The target is MtrA, a DNA-binding response regulator from Nitrososphaerota, and the sequence here may be just one domain of it. The binder is an antibody Fv.

Target: MTIRKILIIDDESDIAFVFKIILEEKGFVANVYNDPFIALSGYKPCYYALVMIDLRLPGMTGFELYNQLRKIDNITKICFLTSSEQFHKQYRSNEFQDFDPNLFIQKPVEITVLIDKITKIIEM

Starting Fv: VH: QVQLQQSGPELVRPGVSVKISCKGSGYNFTDTALHWVKQSHAESLEWIGVIITDSGFTNYNQKFKDKATMTVDISSSTAYLELARLTSEDSAIYYCARNNGDGSALVYWGQGTLVTVSS VL: DIVMTQTPKFLLVSAGDKVTITCKASQSINEDLTWYQQKPGQSPKLLIYYASNRNTGVPDRFTGSGYGTDFTFTISTVQAEDLAVYFCQQASTLPMTFGGGTKVEIK

Computed backbone of the complex, before any changes:
Amino acid sequence: MTIRKILIIDDESDIAFVFKIILEEKGFVANVYNDPFIALSGYKPCYYALVMIDLRLPGMTGFELYNQLRKIDNITKICFLTSSEQFHKQYRSNEFQDFDPNLFIQKPVEITVLIDKITKIIEM
Amino acid sequence: QVQLQQSGPELVRPGVSVKISCKGSGYNFTDTALHWVKQSHAESLEWIGVIITDSGFTNYNQKFKDKATMTVDISSSTAYLELARLTSEDSAIYYCARNNGDGSALVYWGQGTLVTVSS
Amino acid sequence: DIVMTQTPKFLLVSAGDKVTITCKASQSINEDLTWYQQKPGQSPKLLIYYASNRNTGVPDRFTGSGYGTDFTFTISTVQAEDLAVYFCQQASTLPMTFGGGTKVEIK
Repeated sequence: MTIRKILIIDDESDIAFVFKIILEEKGFVANVYNDPFIALSGYKPCYYALVMIDLRLPGMTGFELYNQLRKIDNITKICFLTSSEQFHKQYRSNEFQDFDPNLFIQKPVEITVLIDKITKIIEM
Repeated sequence: QVQLQQSGPELVRPGVSVKISCKGSGYNFTDTALHWVKQSHAESLEWIGVIITDSGFTNYNQKFKDKATMTVDISSSTAYLELARLTSEDSAIYYCARNNGDGSALVYWGQGTLVTVSS
Repeated sequence: DIVMTQTPKFLLVSAGDKVTITCKASQSINEDLTWYQQKPGQSPKLLIYYASNRNTGVPDRFTGSGYGTDFTFTISTVQAEDLAVYFCQQASTLPMTFGGGTKVEIK
């Protein structure tokens, strides 16, 4: 059985905590970091079933964080949280064009949609 | 087992610079980050910053941005803290420390390096 | 910066007494609050992370609780070896900040 641990990195602490509660109600173990540098400093390679990264973070972007994680873990599934249609328009920027659109979850998101998307990403 | 071994004590005059080392062993040095923490004579703890050991990417406490420079040498698994233009206010114990992925807790600490600035 | 207000600054107690230390954050840090013990001449030692989880090897007499801005650390029956300075810490928002410490002395 795949370990059902999820890492959430999102500087909006109340929202991140709500995601944690939702995921734990569905039988996941969820860890939250609000700061990308703290998340990197404590990161355990090949430990999580999924890492969820908000695209806007203090001190580095979600894309920069992704690049740092991939230097030490090229296996773990990673998806992105986006809060607006503006992120979809910016998706056509240089670095974002390399990502599968299914790896983006737009906030706000209904619980059943969130769980479905997460489950599909973990199973990929 | 994870170990963080720091360089020995420094007794220096005001106005010079000092460079403290922190050597990591028992883990993959490039997989993590190192934090630096100052402990003054008032027994207060102040976070200086964090350095991502693989990339050299840094985040500094604004209070220390003009005082401290963090670097790494991957080939020797060693991080460095350089303190510039020392004054008596810089006399303190300086620690390197590492997170272990359980929250924001600093789990592994070096033994500390005492810096004494004699006026 | 998030200000961590730790009280009291000093406690003189007898062995077997209950010790209670509080930490108040200037804004919510949810549950991401850490407690350290620093014995004389030693580096800080992690006792409690995520407000209430004891680190491996930490005796049951050490407990933590709290959420949001108000956090409590307790030693249920203090022992002579618990003579130390105790610090709370947050890193929910950088810079990482610490409480001002509580020195616990045993009569």

The site centres on a helix bearing Phe37, Ile38 and Ser41, flanked by a strand at Tyr33, a loop at Lys44, and other helices carrying Phe17 and Gln68. Antibody residues are marked VH or VL and numbered sequentially along each chain; unmarked residues are the target's. All structures and binding effects are computed, not measured, and may be mistaken.

## Design 1

VH phenylalanine 57 to tyrosine with VH glycine 101 to aspartate is predicted to bind far worse than the starting Fv, our first baseline. In that Fv, VH Phe57 in CDR-H2 lies against Phe37 and Met60, and VH Gly101 in CDR-H3 makes a backbone hydrogen bond to Tyr33. The variant has no reliable pose, though a new side chain at such a close backbone approach is a reasonable suspect.

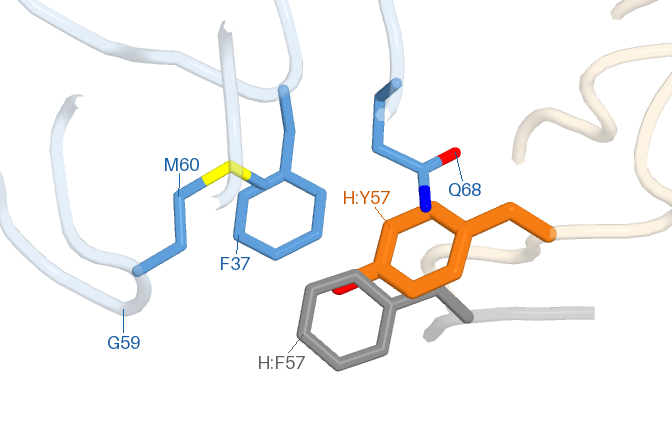
VH phenylalanine 57 to tyrosine near Phe37, Met60 and Gln68, with the old side chain gray, the new one orange and target residues blue. Dashes in these pictures mark polar contacts in a single prediction; some don't hold up in repeat predictions, and the text doesn't count them.

## Design 2

VH phenylalanine 57 to leucine with VL leucine 94 to glutamate gives a weaker predicted binder than the baseline. VL Leu94, in CDR-L3, normally rests on Asp35 and Ile38. The variant cannot be placed with confidence, but glutamate would bring negative charge to an aspartate and give up a hydrophobic contact.

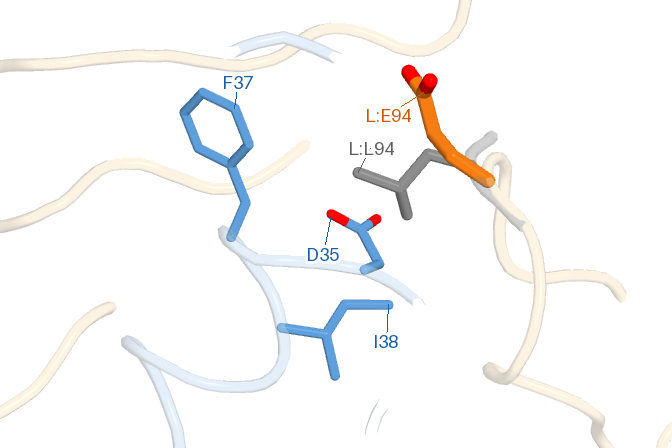
VL leucine 94 to glutamate, with Asp35, Phe37 and Ile38.

## Design 3

With VH asparagine 59 to histidine and VH glycine 103 to lysine, modelled binding falls far short of the baseline. VH Asn59 ordinarily leans on Phe37, while the VH Gly103 backbone hydrogen-bonds to Tyr33. No dependable pose emerges; lysine may simply be too large for this part of CDR-H3.

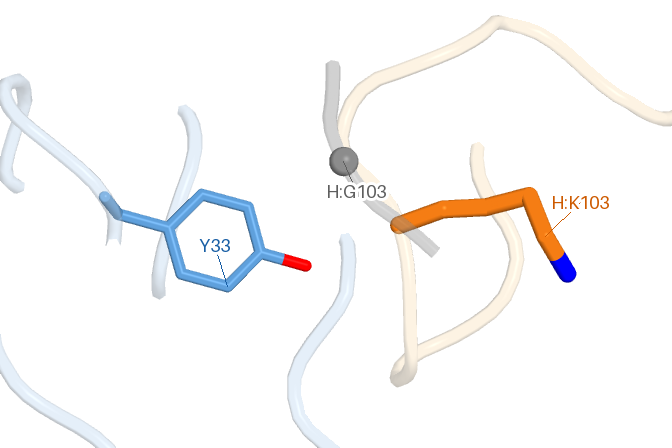
VH glycine 103 to lysine beside Tyr33, with the variant laid onto the earlier design's pose.

## Design 4

Swapping VH phenylalanine 57 to leucine and VL glutamate 31 to tyrosine is expected to strengthen binding. VH Leu57 keeps Phe37 but lets go of Met60. In CDR-L1, VL Glu31 only grazed Lys20, whereas the tyrosine packs against both Lys20 and Phe17, as suits a ring meeting another ring and lysine's aliphatic stem.

Design 2 shares the leucine, so the contrast suggests that VL Tyr31 helps, VL Glu94 hurts, or both. This design becomes the baseline.

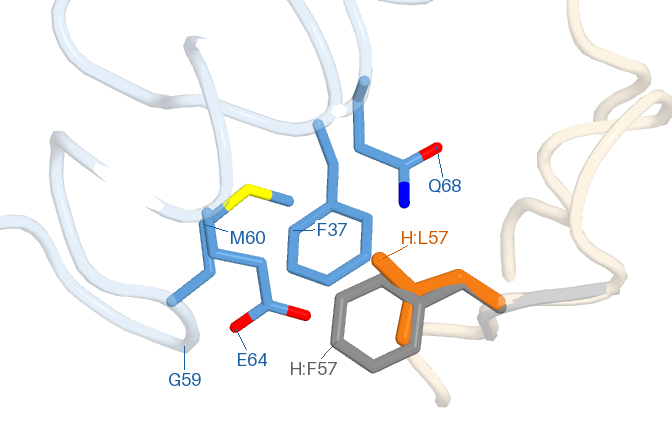
VH phenylalanine 57 to leucine, with Phe37, Met60 and Gln68.

## Design 5

For VH serine 55 to isoleucine with VH glycine 101 to valine, the prediction is strongly unfavorable. Isoleucine lacks the hydroxyl with which VH Ser55 bonds to Gln68. Valine adds a branched side chain where the VH Gly101 backbone bonds to Tyr33 and to the Gly42 backbone. Without a credible pose, either explanation remains open.

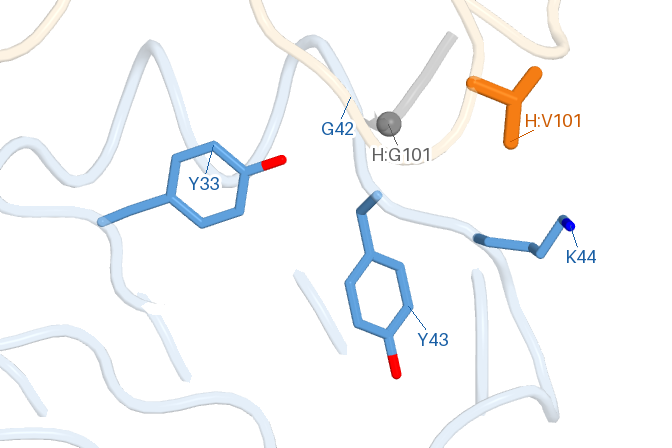
VH glycine 101 to valine among Tyr33, Gly42, Tyr43 and Lys44.

## Design 6

Compared with the baseline, VH alanine 33 to aspartate with VH asparagine 99 to serine shows a large loss of computed affinity. Both original residues sit against Ser41, and VH Asn99 also meets Gly42. The pose becomes uncertain, perhaps because aspartate buries a charge against the helix while serine withdraws from it.

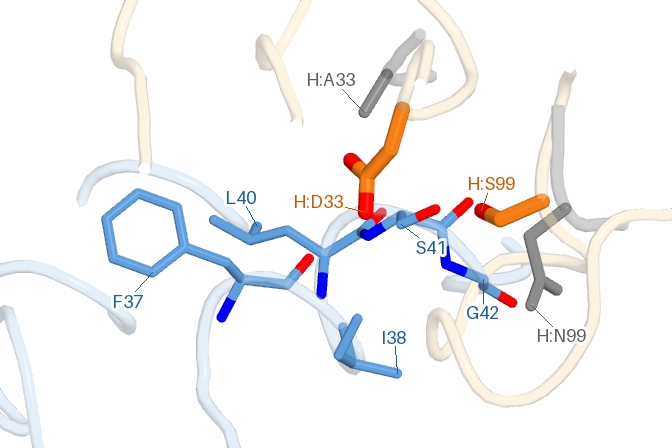
VH alanine 33 to aspartate and VH asparagine 99 to serine near Ser41 and Gly42, with the variant laid onto the earlier design's pose.

## Design 7

VH aspartate 31 to leucine with VL asparagine 30 to threonine is predicted to bind better than the baseline. In CDR-H1, the aspartate hardly reached Ile72, but leucine packs against it, a natural hydrophobic pairing. VL Thr30 trades a hydrogen bond to the Ser13 backbone for packing on that residue, and VH Leu57 picks up Gln68. The credit cannot be divided, and both mutations enter the baseline.

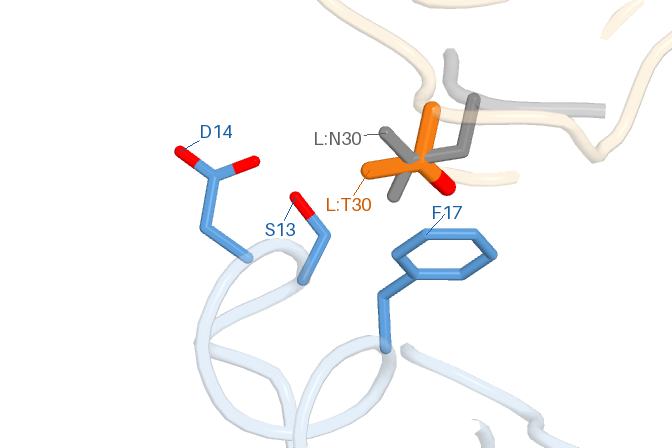
VL asparagine 30 to threonine, with Ser13, Asp14 and Phe17.

## Design 8

VH threonine 58 to leucine with VL leucine 94 to isoleucine makes a weaker binder in the model. VH 58 only brushes Phe37 either way. VL Ile94 keeps Asp35 and Ile38 and adds Phe37, and VL Met96 reaches Ile38, while VH Asn99 stops packing on Ser41. These contacts do not readily explain the loss, and the baseline stays.

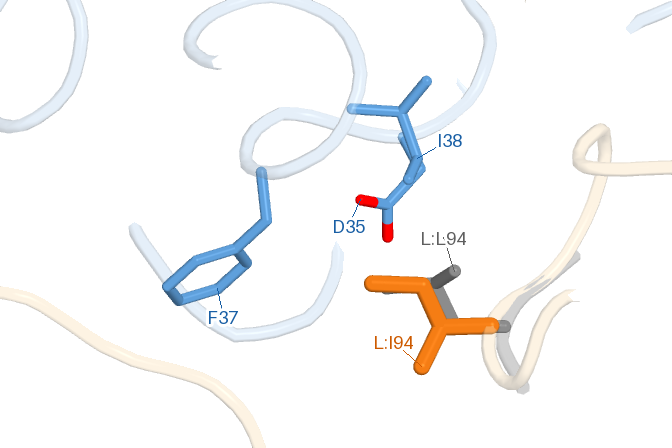
VL leucine 94 to isoleucine, with Asp35, Phe37 and Ile38.

## Design 9

With VL alanine 91 to phenylalanine and VL serine 92 to leucine, predicted binding trails the baseline badly. VL Phe91 contacts Ile38 as alanine did, but VL Leu92 can only lean on Asn34, where serine made a hydrogen bond. Elsewhere, VH His35 loses its hydrogen bond to Ser41, and packing disappears between VH Asn99 and Ser41 and between VL Thr30 and Ser13. A bulkier CDR-L3 may be levering the Fv out of position.

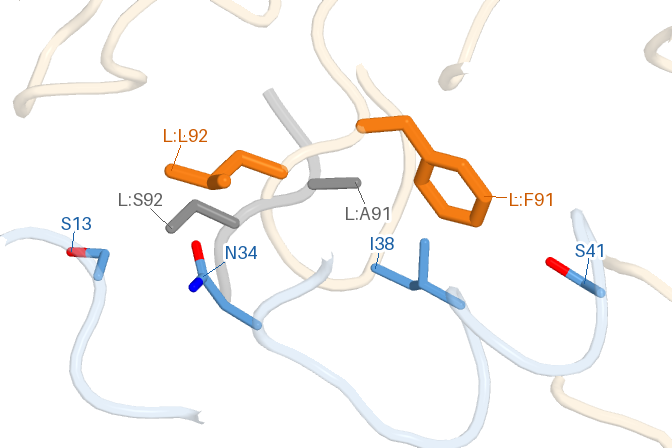
VL alanine 91 to phenylalanine and VL serine 92 to leucine, with Ser13, Asn34, Ile38 and Ser41.

## Design 10

Changing VH leucine 57 to methionine and VL leucine 94 to lysine is expected to weaken binding greatly. The leucines lie against Gln68 and against Asp35 and Ile38, respectively, and the variant has no trustworthy pose. Lysine might seem a good partner for Asp35, but all the replacements at VL 94 come in poorer designs, hinting that leucine's shape matters.

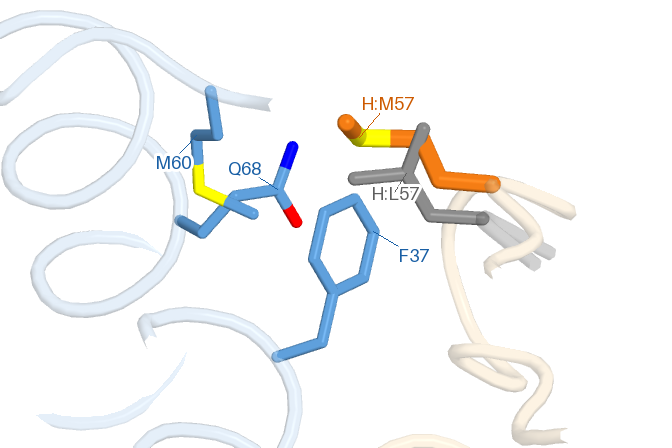
VH leucine 57 to methionine, with Phe37, Met60 and Gln68.

## Design 11

VH serine 55 to lysine with VL serine 92 to arginine is computed to be strongly unfavorable. The serines hydrogen-bond to Gln68 and Asn34, respectively. Their replacements can also donate hydrogen bonds, but are probably too long for these spots, and no convincing pose is found.

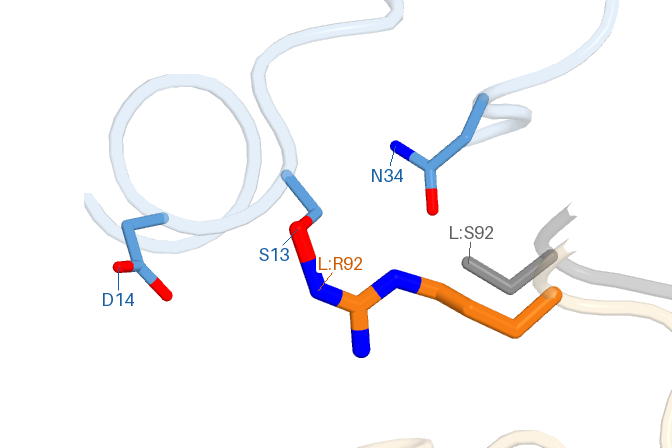
VL serine 92 to arginine, with Ser13, Asp14 and Asn34.

## Design 12

Against the baseline, VH serine 55 to valine with VL serine 92 to tyrosine shows a steep drop in predicted affinity. The pose is again unresolved. Valine cannot bond to Gln68 through its side chain, and tyrosine holds its hydroxyl much farther out than the serine that meets Asn34. Both positions appear to prefer something short and polar.

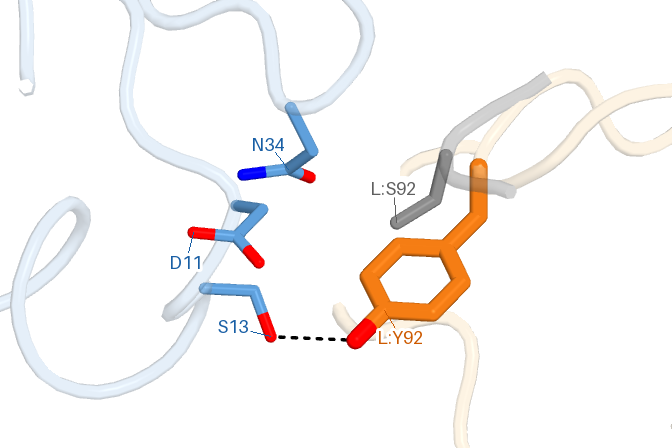
VL serine 92 to tyrosine, with Asp11, Ser13 and Asn34.

## Design 13

VH leucine 31 to aspartate with VH glycine 103 to asparagine is predicted to bind far worse than the baseline. The restored aspartate merely skims Tyr43 and Ile72, giving up leucine's packing. VH Asn103 keeps the backbone bond to Tyr33, but VL Ala91 leaves Ile38 and VH Asn99 stops packing on Ser41, while VL Leu94 gains Phe37. This fits a useful role for VH Leu31, although the asparagine may also shift the interface.

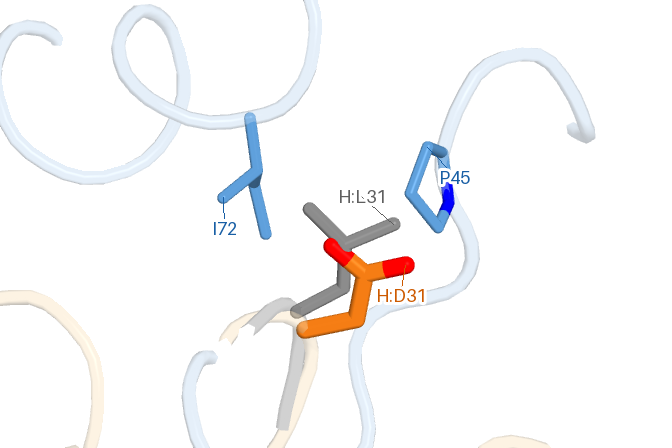
VH leucine 31 to aspartate, with Pro45 and Ile72.

## Design 14

VH alanine 33 to glycine with VL threonine 93 to arginine yields a stronger predicted binder. Where alanine packed on Ser41, glycine makes a backbone-to-backbone hydrogen bond with it. VH Leu31 gains Pro45 and VH Ile52 gains Ser41, as though removing the methyl lets VH settle closer. VH Asn99 loses its packing on Ser41 here too, so that contact seems dispensable.

VL Thr93 had no steady contact, and arginine only just reaches Asp11, perhaps adding some charge attraction. Neither mutation is tested alone, and both join the baseline.

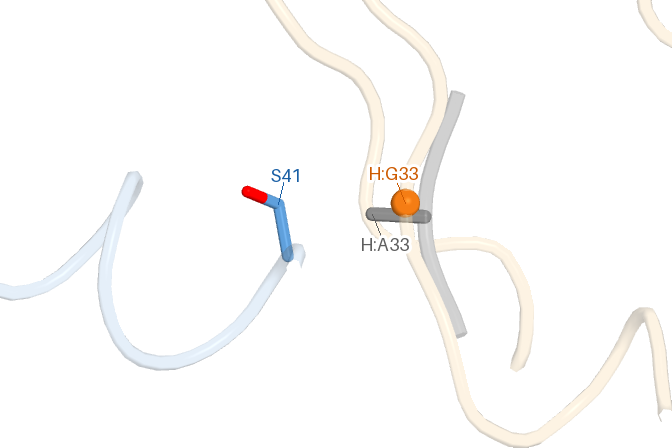
VH alanine 33 to glycine beside Ser41.

## Design 15

With VL aspartate 32 to tyrosine and VL serine 92 to lysine, modelled binding falls below the baseline. The aspartate scarcely met Asn34, whereas VL Tyr32 packs on Val32 and Asn34 and hydrogen-bonds to the Val32 backbone. VH Val50 also gains Phe37. However, VL Lys92 only rests on Asn34, and losing the serine's hydrogen bond may outweigh those additions. Neither mutation is kept.

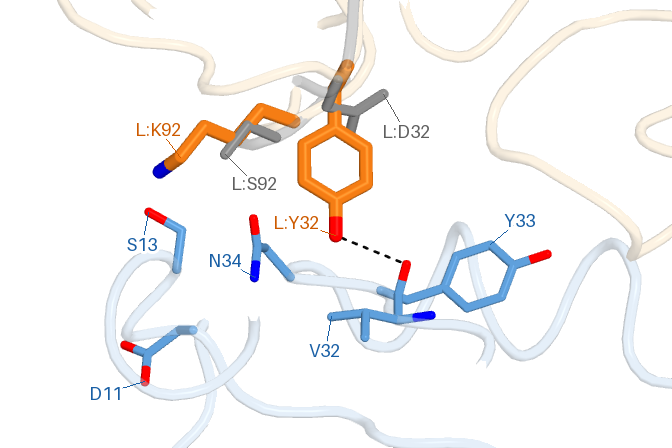
VL aspartate 32 to tyrosine and VL serine 92 to lysine, with Val32, Tyr33 and Asn34.

## The resulting Fv

Design 14 is the best overall, with a confidently modelled interface and far better predicted binding than the start. It carries VH Leu31, Gly33 and Leu57 with VL Thr30, Tyr31 and Arg93.

Final Fv: VH: QVQLQQSGPELVRPGVSVKISCKGSGYNFTLTGLHWVKQSHAESLEWIGVIITDSGLTNYNQKFKDKATMTVDISSSTAYLELARLTSEDSAIYYCARNNGDGSALVYWGQGTLVTVSS VL: DIVMTQTPKFLLVSAGDKVTITCKASQSITYDLTWYQQKPGQSPKLLIYYASNRNTGVPDRFTGSGYGTDFTFTISTVQAEDLAVYFCQQASRLPMTFGGGTKVEIK

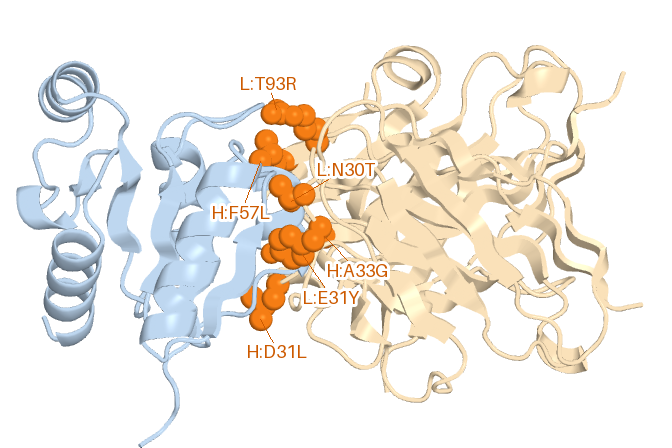
The final complex, with the target pale blue, the binder pale orange and side chains that differ from the start as orange spheres.

## What this target wants

The predictions favor a close, polar fit around Ser41 and Tyr33. The VH Gly33 backbone, VH His35 and VH Asn99 hydrogen-bond to Ser41, while VH Gly101 and Gly103 bring their backbone to Tyr33 and VH Asp102 forms a salt bridge with Lys44. Short hydroxyl side chains suit VH 55, facing Gln68, and VL 92, facing Asn34.

Around this core, they favor leucine at VH 31 for Pro45 and Ile72, at VH 57 for Phe37, and at VL 94 for Asp35 and Ile38. Aromatic side chains suit Phe17, which meets VL Tyr31 and the framework's VL Tyr67.

They disfavor enlarging the CDR-H3 glycines, replacing either of those serines, putting charge at VH 33 or VL 94, and crowding VL 91. Because the mutations come in pairs, each preference is an inference, firmest where different substitutions agree.